The target is ribosomal RNA large subunit methyltransferase H from Mesomycoplasma hyopneumoniae. The site comprises an exposed strand, a neighbouring helix and several nearby lysines.

Target sequence: MKISIISFGSSPREWLGLYKKEINKIKQFKYQIEFINLSEHSQENIELKKMLETKDILQKIPKNSSCYLFTERGKTVTSKEFSQLLNFSNICFIIGGSYGVDEKLIAKSRPDIGFLSFGKLTFAHKIFKLIVLEQIYRGFSIKFNRKYHHAD

Starting binder, a 93-residue miniprotein: GARIEFEKDGDEVEIEVFEDDGFMEVTASDDEGGMRVMRWVDDLDDDELDEVRDTMKDAVRDAVRKYAPEELREEIRDELIEEVEEIIEELKN

The two are predicted to dock like this:
Amino acid sequence: MKISIISFGSSPREWLGLYKKEINKIKQFKYQIEFINLSEHSQENIELKKMLETKDILQKIPKNSSCYLFTERGKTVTSKEFSQLLNFSNICFIIGGSYGVDEKLIAKSRPDIGFLSFGKLTFAHKIFKLIVLEQIYRGFSIKFNRKYHHAD
Amino acid sequence: GARIEFEKDGDEVEIEVFEDDGFMEVTASDDEGGMRVMRWVDDLDDDELDEVRDTMKDAVRDAVRKYAPEELREEIRDELIEEVEEIIEELKN
Repeated sequence: MKISIISFGSSPREWLGLYKKEINKIKQFKYQIEFINLSEHSQENIELKKMLETKDILQKIPKNSSCYLFTERGKTVTSKEFSQLLNFSNICFIIGGSYGVDEKLIAKSRPDIGFLSFGKLTFAHKIFKLIVLEQIYRGFSIKFNRKYHHAD
Repeated sequence: GARIEFEKDGDEVEIEVFEDDGFMEVTASDDEGGMRVMRWVDDLDDDELDEVRDTMKDAVRDAVRKYAPEELREEIRDELIEEVEEIIEELKN
């Protein structure tokens, strides 16, 4: 079972160490983490930049995945609500580039993609990626405790 | 690891498959941008490694289709897929 995280840019080496710790905890629930890192386009026209980056994203969404975009305009979720999204064998999370994504293009091309928010704050990309990993682990921990309790 | 460099439409292109520090990677880039697919491969069993192998082979096919000239695609793909198989074989033992 796999969770893919599409994002832009590379992460410093010390941040990969932090990601490894979360990945190892998530592995306990039989899920592997895949990072799909894309380059930002250098277009000066912001709308064109977003459109091209969004086309690159759409080409990289794994087949047969349940897909979610992180955007401030998405549904704000609690940790319990987020945990309910972890019911699929293939899951894909999208973190946009510096200016976000072309949300109209996503809604037109893939209306099945859910829009999520972890709140209204803006985070550095490397920090938000770590937050996403931590919430995945927390979400599985919530599901495991519920599932274990019911198995009694 | 395997690294293949070539020229396409005046751009210098690179596609690479390697493992470093517990991450297995497929990377591809040209003068305008690139892509990277990364999987954590430490402490995986054989079934988990088989799934990584399939993912990395798909990443190679995608990279070759996007970046390699049509006349070289089969050769570049086959060489990089062989490297994926070799890395996975070493990780299984």

All structures and binding effects here are computed rather than measured, and may be mistaken.

The binder's fourth strand initially pairs with the target's backbone at F35, N37 and S39. Replacements are always in the binder, and each candidate is compared with the incumbent, the best design so far.

## Candidate 1

Q: What does F23Y/R39K/L44V do to the starting design?

A: It gives a large predicted loss. Binder F23 lies against target L16, K20, I23 and F35, R39 hydrogen-bonds to target Q32, and L44 rests on target K27. The candidate cannot be placed reliably, so the cause is unclear.

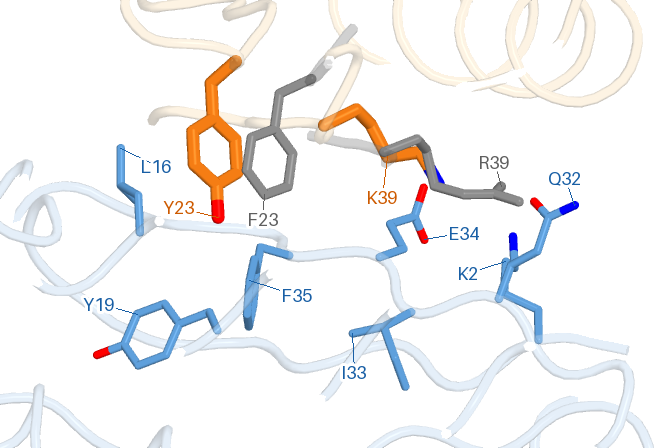
F23Y/R39K near target L16, Q32, E34 and F35, with old side chains gray, new ones orange and target residues blue. Throughout, dashed lines are the polar contacts of just the one model drawn; the discussion ignores those that don't recur across predictions.

## Candidate 2

Q: How does D21K/E48D/T55V fare?

A: It is expected to be a much weaker binder. No dependable complex emerges. Binder loop residue D21 forms salt bridges with target R13 and K20, which a lysine would plausibly repel, although the two helix replacements may also contribute.

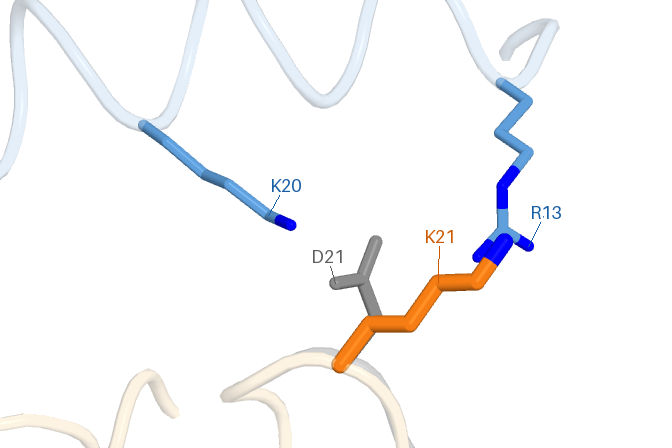
D21K, laid onto the earlier design's pose, beside target R13 and K20.

## Candidate 3

Q: What follows from R36E/M38Q/L44I/E48H?

A: The candidate comes out far behind in the prediction. Binder Q38 keeps the strand pairing but loses methionine's contact with target L16, I44 slips away from target K27, and E51 loses its hydrogen bond to target Q32. New hydrogen bonds, from E36 to target S10 and Q38 to target N37, apparently do not compensate.

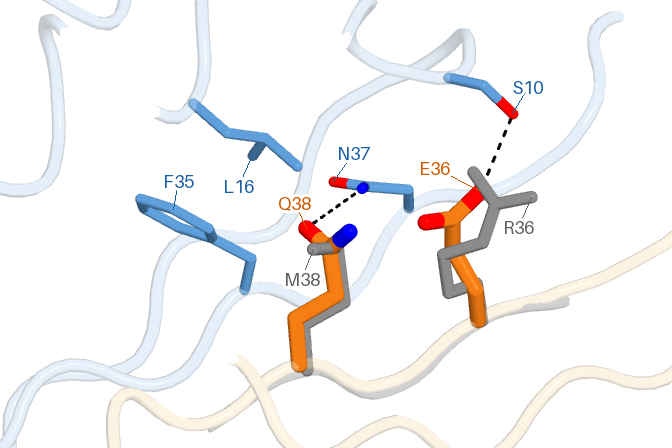
M38Q/R36E with target S10, L16, F35 and N37.

## Candidate 4

Q: What is the effect of R36K/V37W/W40I, all in the pairing strand?

A: It is predicted to be strongly deleterious, and the binding arrangement is uncertain. Binder W40 covers target K20 and I23 and hydrogen-bonds to N24. Isoleucine offers neither that broad surface nor a donor, while W37 may be too bulky beside target E34.

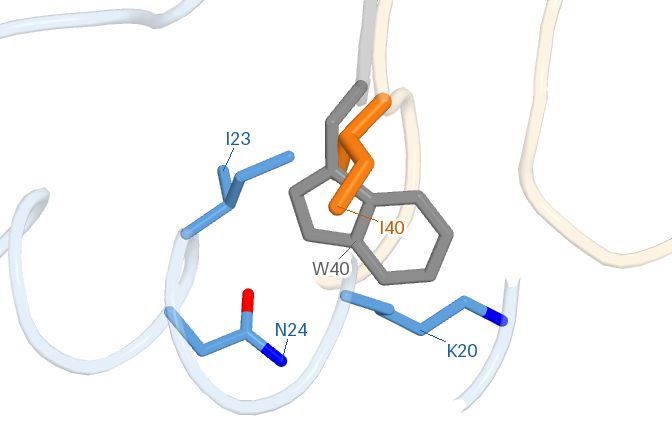
W40I with target K20, I23 and N24.

## Candidate 5

Q: How does D21F/R36N/L44F/E48I compare?

A: It is a poorer predicted binder. Binder F21 trades its salt bridges for nonpolar contact with target R13, L16 and K20, perhaps a poor exchange beside positive charges. N36 adds a hydrogen bond to target N37, F44 stays on target K27 and I48 meets target Q32.

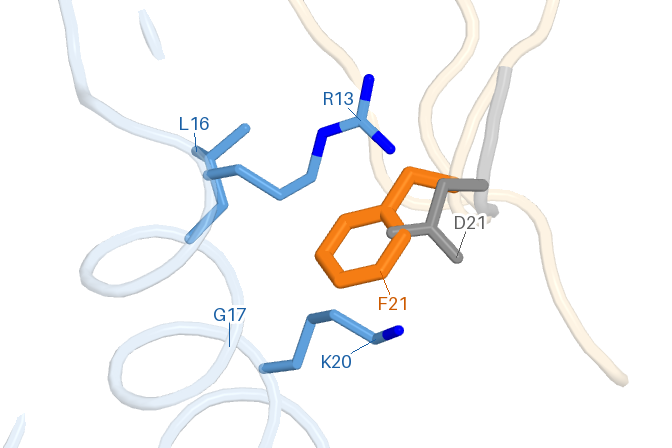
D21F with target R13, L16 and K20.

## Candidate 6

Q: What happens with D21E/V37G/R39Y?

A: A large loss is predicted, with no trustworthy placement on the target. Binder E21 preserves the charge, but G37 removes the side chain lying against target E34 and may loosen the strand. Y39 also changes what faces target Q32, so the blame cannot be assigned.

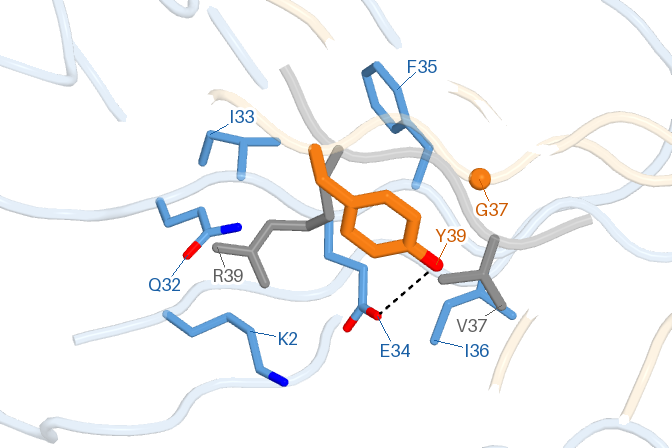
R39Y/V37G with target K2, Q32, E34 and I36.

## Candidate 7

Q: Where does R36W/E51K/T55E rank?

A: It comes out behind in the prediction. Binder W36 spreads over target S11, L16, Y19, F35 and N37, but the binder shifts and F23 leaves target L16. K51 gives up the hydrogen bond to target Q32, and E55 pairs with target K2 while sitting close to the like-charged E34. The added surface may not repay these disturbances.

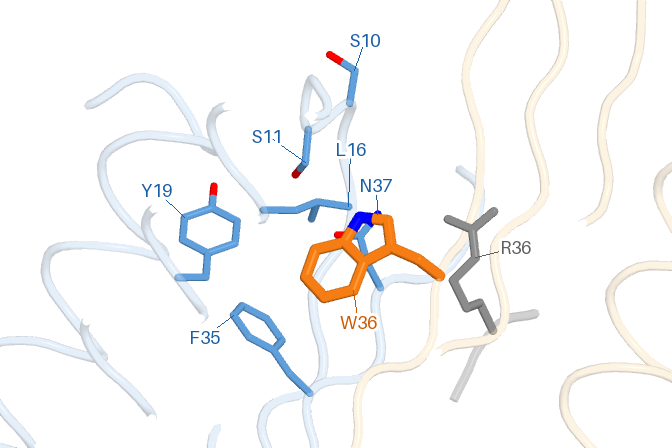
R36W with target S11, L16, Y19, F35 and N37.

## Candidate 8

Q: What does I4K/F23Y/M24F bring?

A: It brings a predicted gain and becomes the incumbent. Binder Y23 retains only target L16 from phenylalanine's contacts, while W40 now reaches target F35 and D42 replaces D21 as the salt-bridge partner of target K20. K4 and F24 have no lasting target contact, so any effect is probably indirect. F23Y also appears in candidate 1, so its company evidently matters.

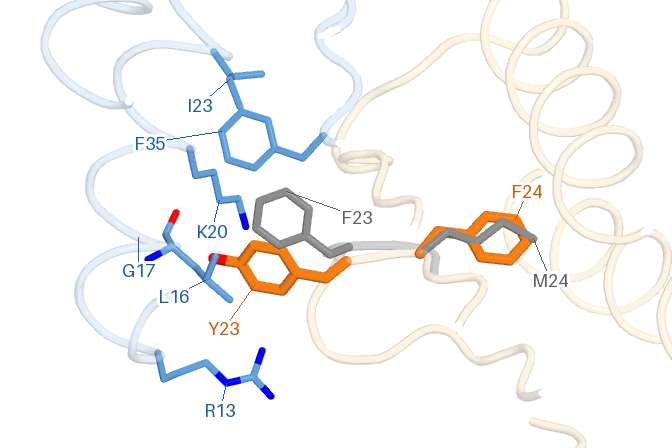
F23Y/M24F with target L16, K20, I23 and F35.

## Candidate 9

Q: How does Y23L/R39P/L44I/E48Y perform?

A: It is a far poorer predicted binder, with no reliable docking. Proline lacks a backbone NH and fits badly within strands, so P39 may distort the binder's pairing edge. It also removes arginine's bonds to target Q32 and E34, though the other replacements could share the blame.

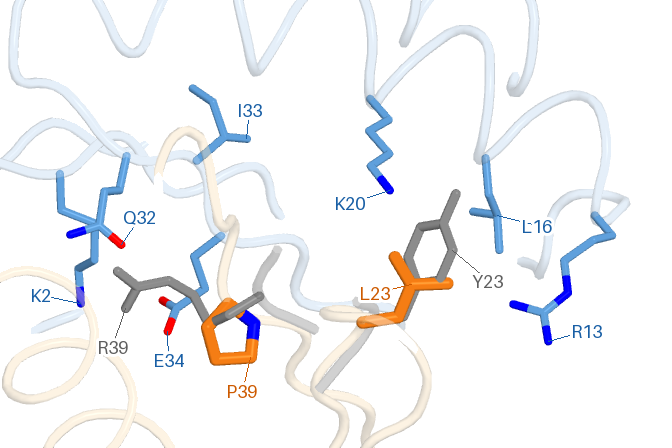
R39P/Y23L, laid onto the earlier design's pose, with target L16, K20, Q32 and E34.

## Candidate 10

Q: What comes of A28G/T55S/K66E?

A: The candidate is expected to be a stronger binder and is carried forward. On the binder's helix, the charge reversal at 66 switches its salt bridge from target D56 to K60. S55 hydrogen-bonds to target K2, which threonine only grazed, and E51 reaches the backbone of target M1. Better anchoring of this helix is a plausible explanation, as G28 makes no persistent target contact.

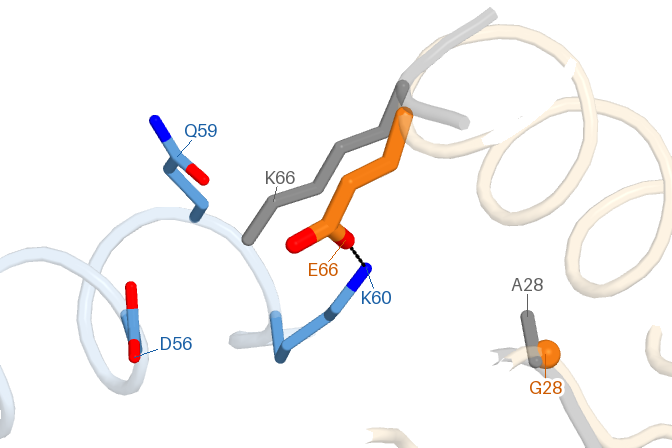
K66E/A28G with target D56, Q59 and K60.

## Candidate 11

Q: What is the result of V37I/R39E/D42E/E66Q?

A: The result is a large predicted loss. Binder E39 puts a negative charge beside target E34, E42 loses the salt bridge to target K20, and Q66 keeps only a hydrogen bond to target K60. These electrostatic costs probably outweigh I37's added contact with target I36.

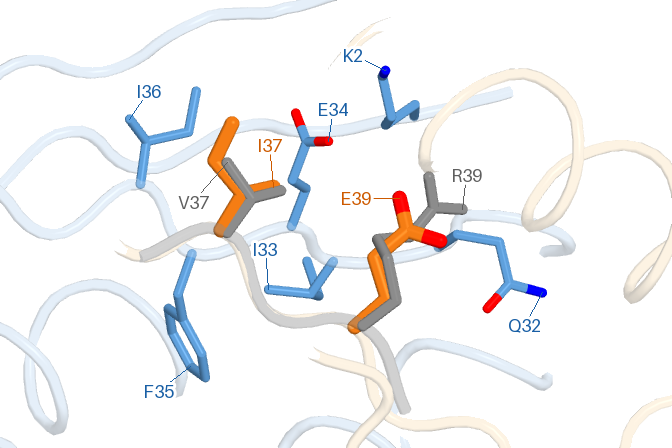
R39E/V37I with target K2, Q32, E34 and I36.

## Candidate 12

Q: How does A2L/R39M/E66D/N93Q turn out?

A: It comes out ahead in the prediction and takes over as incumbent. Binder R39 pairs with target E34 but sits near the positive K2. M39 still lies along target Q32 and E34, and shedding the repulsion may be worth the lost polar bonds. D66 keeps the salt bridge to target K60, while L2 and Q93 have no regular target contact. No replacement is tested alone, so the credit is shared.

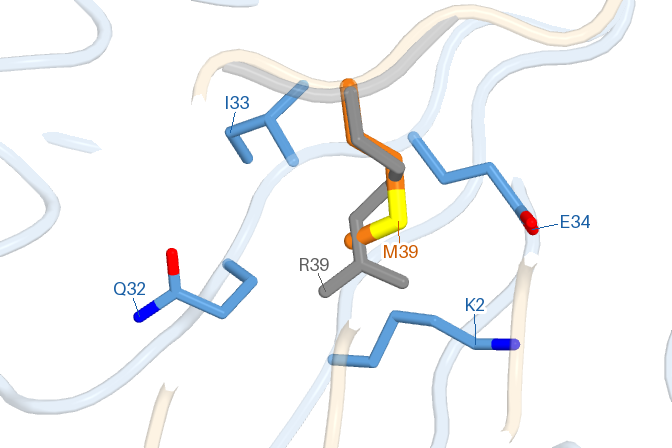
R39M with target K2, Q32 and E34.

## Candidate 13

Q: What does G33Y/D42Y/D62S change?

A: It is predicted to be roughly neutral, and the incumbent stays. Binder Y33 gains contact with target S39 and H41, and S62 hydrogen-bonds to target K60. Y42 keeps the backbone hydrogen bond to target K27 but forfeits the K20 salt bridge. Gains and losses may cancel.

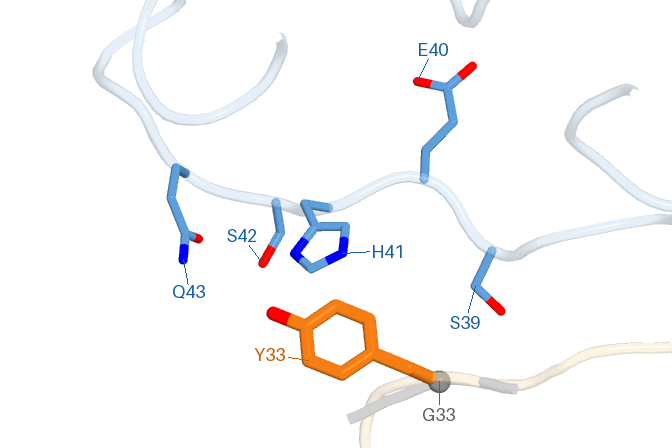
G33Y with target S39 and H41.

## Candidate 14

Q: What is the effect of M38R/E48I/D62E?

A: The candidate is expected to bind much more weakly. Binder R38 still touches target L16 and E62 gains a salt bridge to target K60, but the binder shifts, separating D42 from target K20, L44 from target K27 and M35 from target K60. A charge in the hydrophobic patch at L16 and F35 may be responsible.

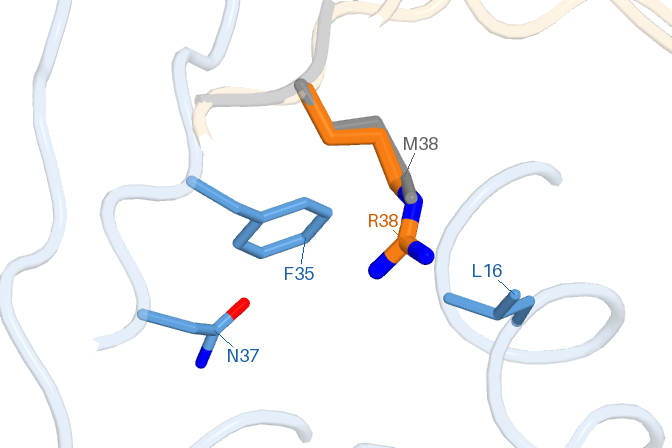
M38R with target L16, F35 and N37.

## Candidate 15

Q: How does D45Q/E48Q/E51R/S55T fare?

A: It is predicted to be deleterious. Binder Q45 loses the salt bridge to target K30, and R51 loses the hydrogen bond to target M1. T55 keeps the bond to target K2, so the likelier cost is stripping negative charge from a region facing lysines.

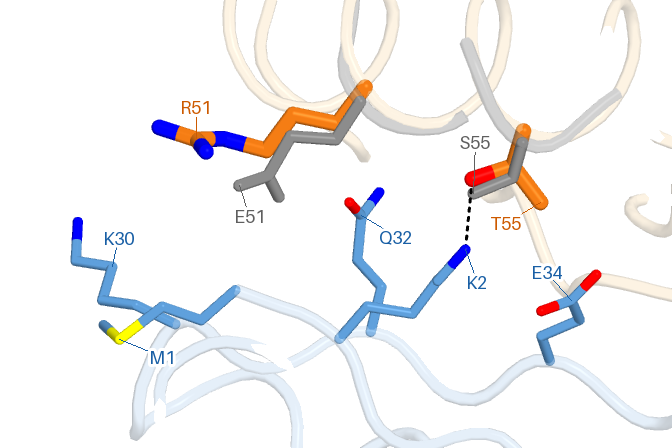
S55T/E51R with target M1, K2, Q32 and E34.

## Candidate 16

Q: What follows from M35L/R36Q/E51A/R65L?

A: There is little predicted change, and it is not adopted. Binder L35 preserves contact with target K60, Q36 adds a hydrogen bond to target N37, and L65 removes a positive charge near target K60. These may offset A51's lost bond to target M1, or that bond may matter little.

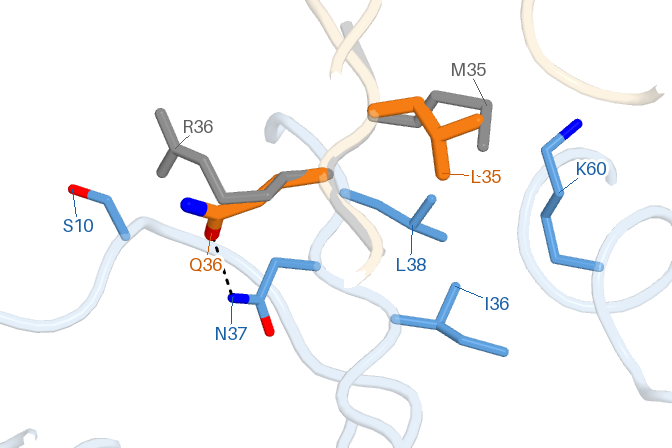
R36Q/M35L with target N37 and K60.

## Candidate 17

Q: How does G33H/M38N/S55H/R65S compare?

A: It is a poorer predicted binder. Binder H33 hydrogen-bonds to target H41, H55 keeps the bond to target K2, and S65 removes a repulsion. However, the short, polar N38 no longer reaches target L16, as with Q38 earlier, which is a plausible cause.

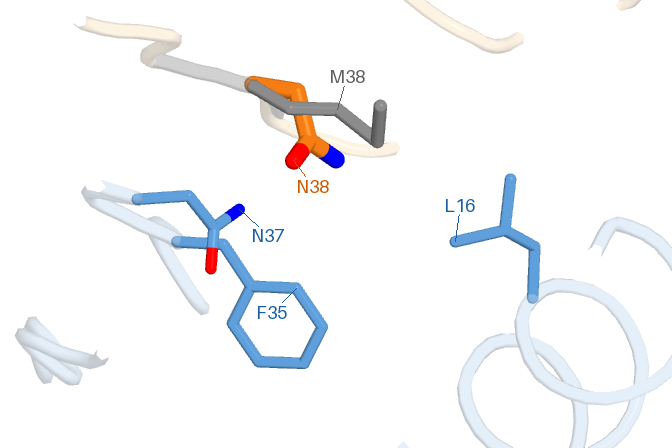
M38N with target L16, F35 and N37.

## What the predictions favor

The best design is candidate 12, a far better predicted binder than the start, with a confidently modelled interface. It carries A2L/I4K/F23Y/M24F/A28G/R39M/T55S/K66D/N93Q.

Final sequence: GLRKEFEKDGDEVEIEVFEDDGYFEVTGSDDEGGMRVMMWVDDLDDDELDEVRDSMKDAVRDAVRDYAPEELREEIRDELIEEVEEIIEELKQ

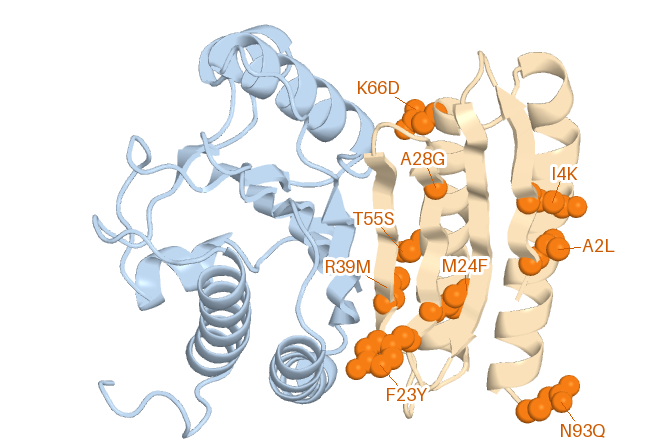
The whole final complex, with the target pale blue, the binder pale orange and side chains that differ from the start as orange spheres.

Because replacements come in groups, preferences at single positions are inferences. The predictions favor an intact binder strand whose residues 34, 36 and 38 pair with the backbone of target S39, N37 and F35. Its side chains should be largely hydrophobic: valine at 37 against target E34 and I36, methionine at 38 on L16, uncharged methionine at 39 along Q32 and E34, and tryptophan at 40 over K20, I23 and F35.

Around this strand, they favor matching the target's lysines: binder aspartates at 42, 45 and 66 for K20, K30 and K60, a hydrogen-bonding side chain at 55 for K2, and leucine at 44 against K27.

They argue against polar or charged residues at binder position 38, glycine at 37, proline or glutamate at 39, a smaller side chain at 40, and lysine or arginine at 51. Extra contacts bring no predicted benefit in the candidates where the binder also shifts out of position.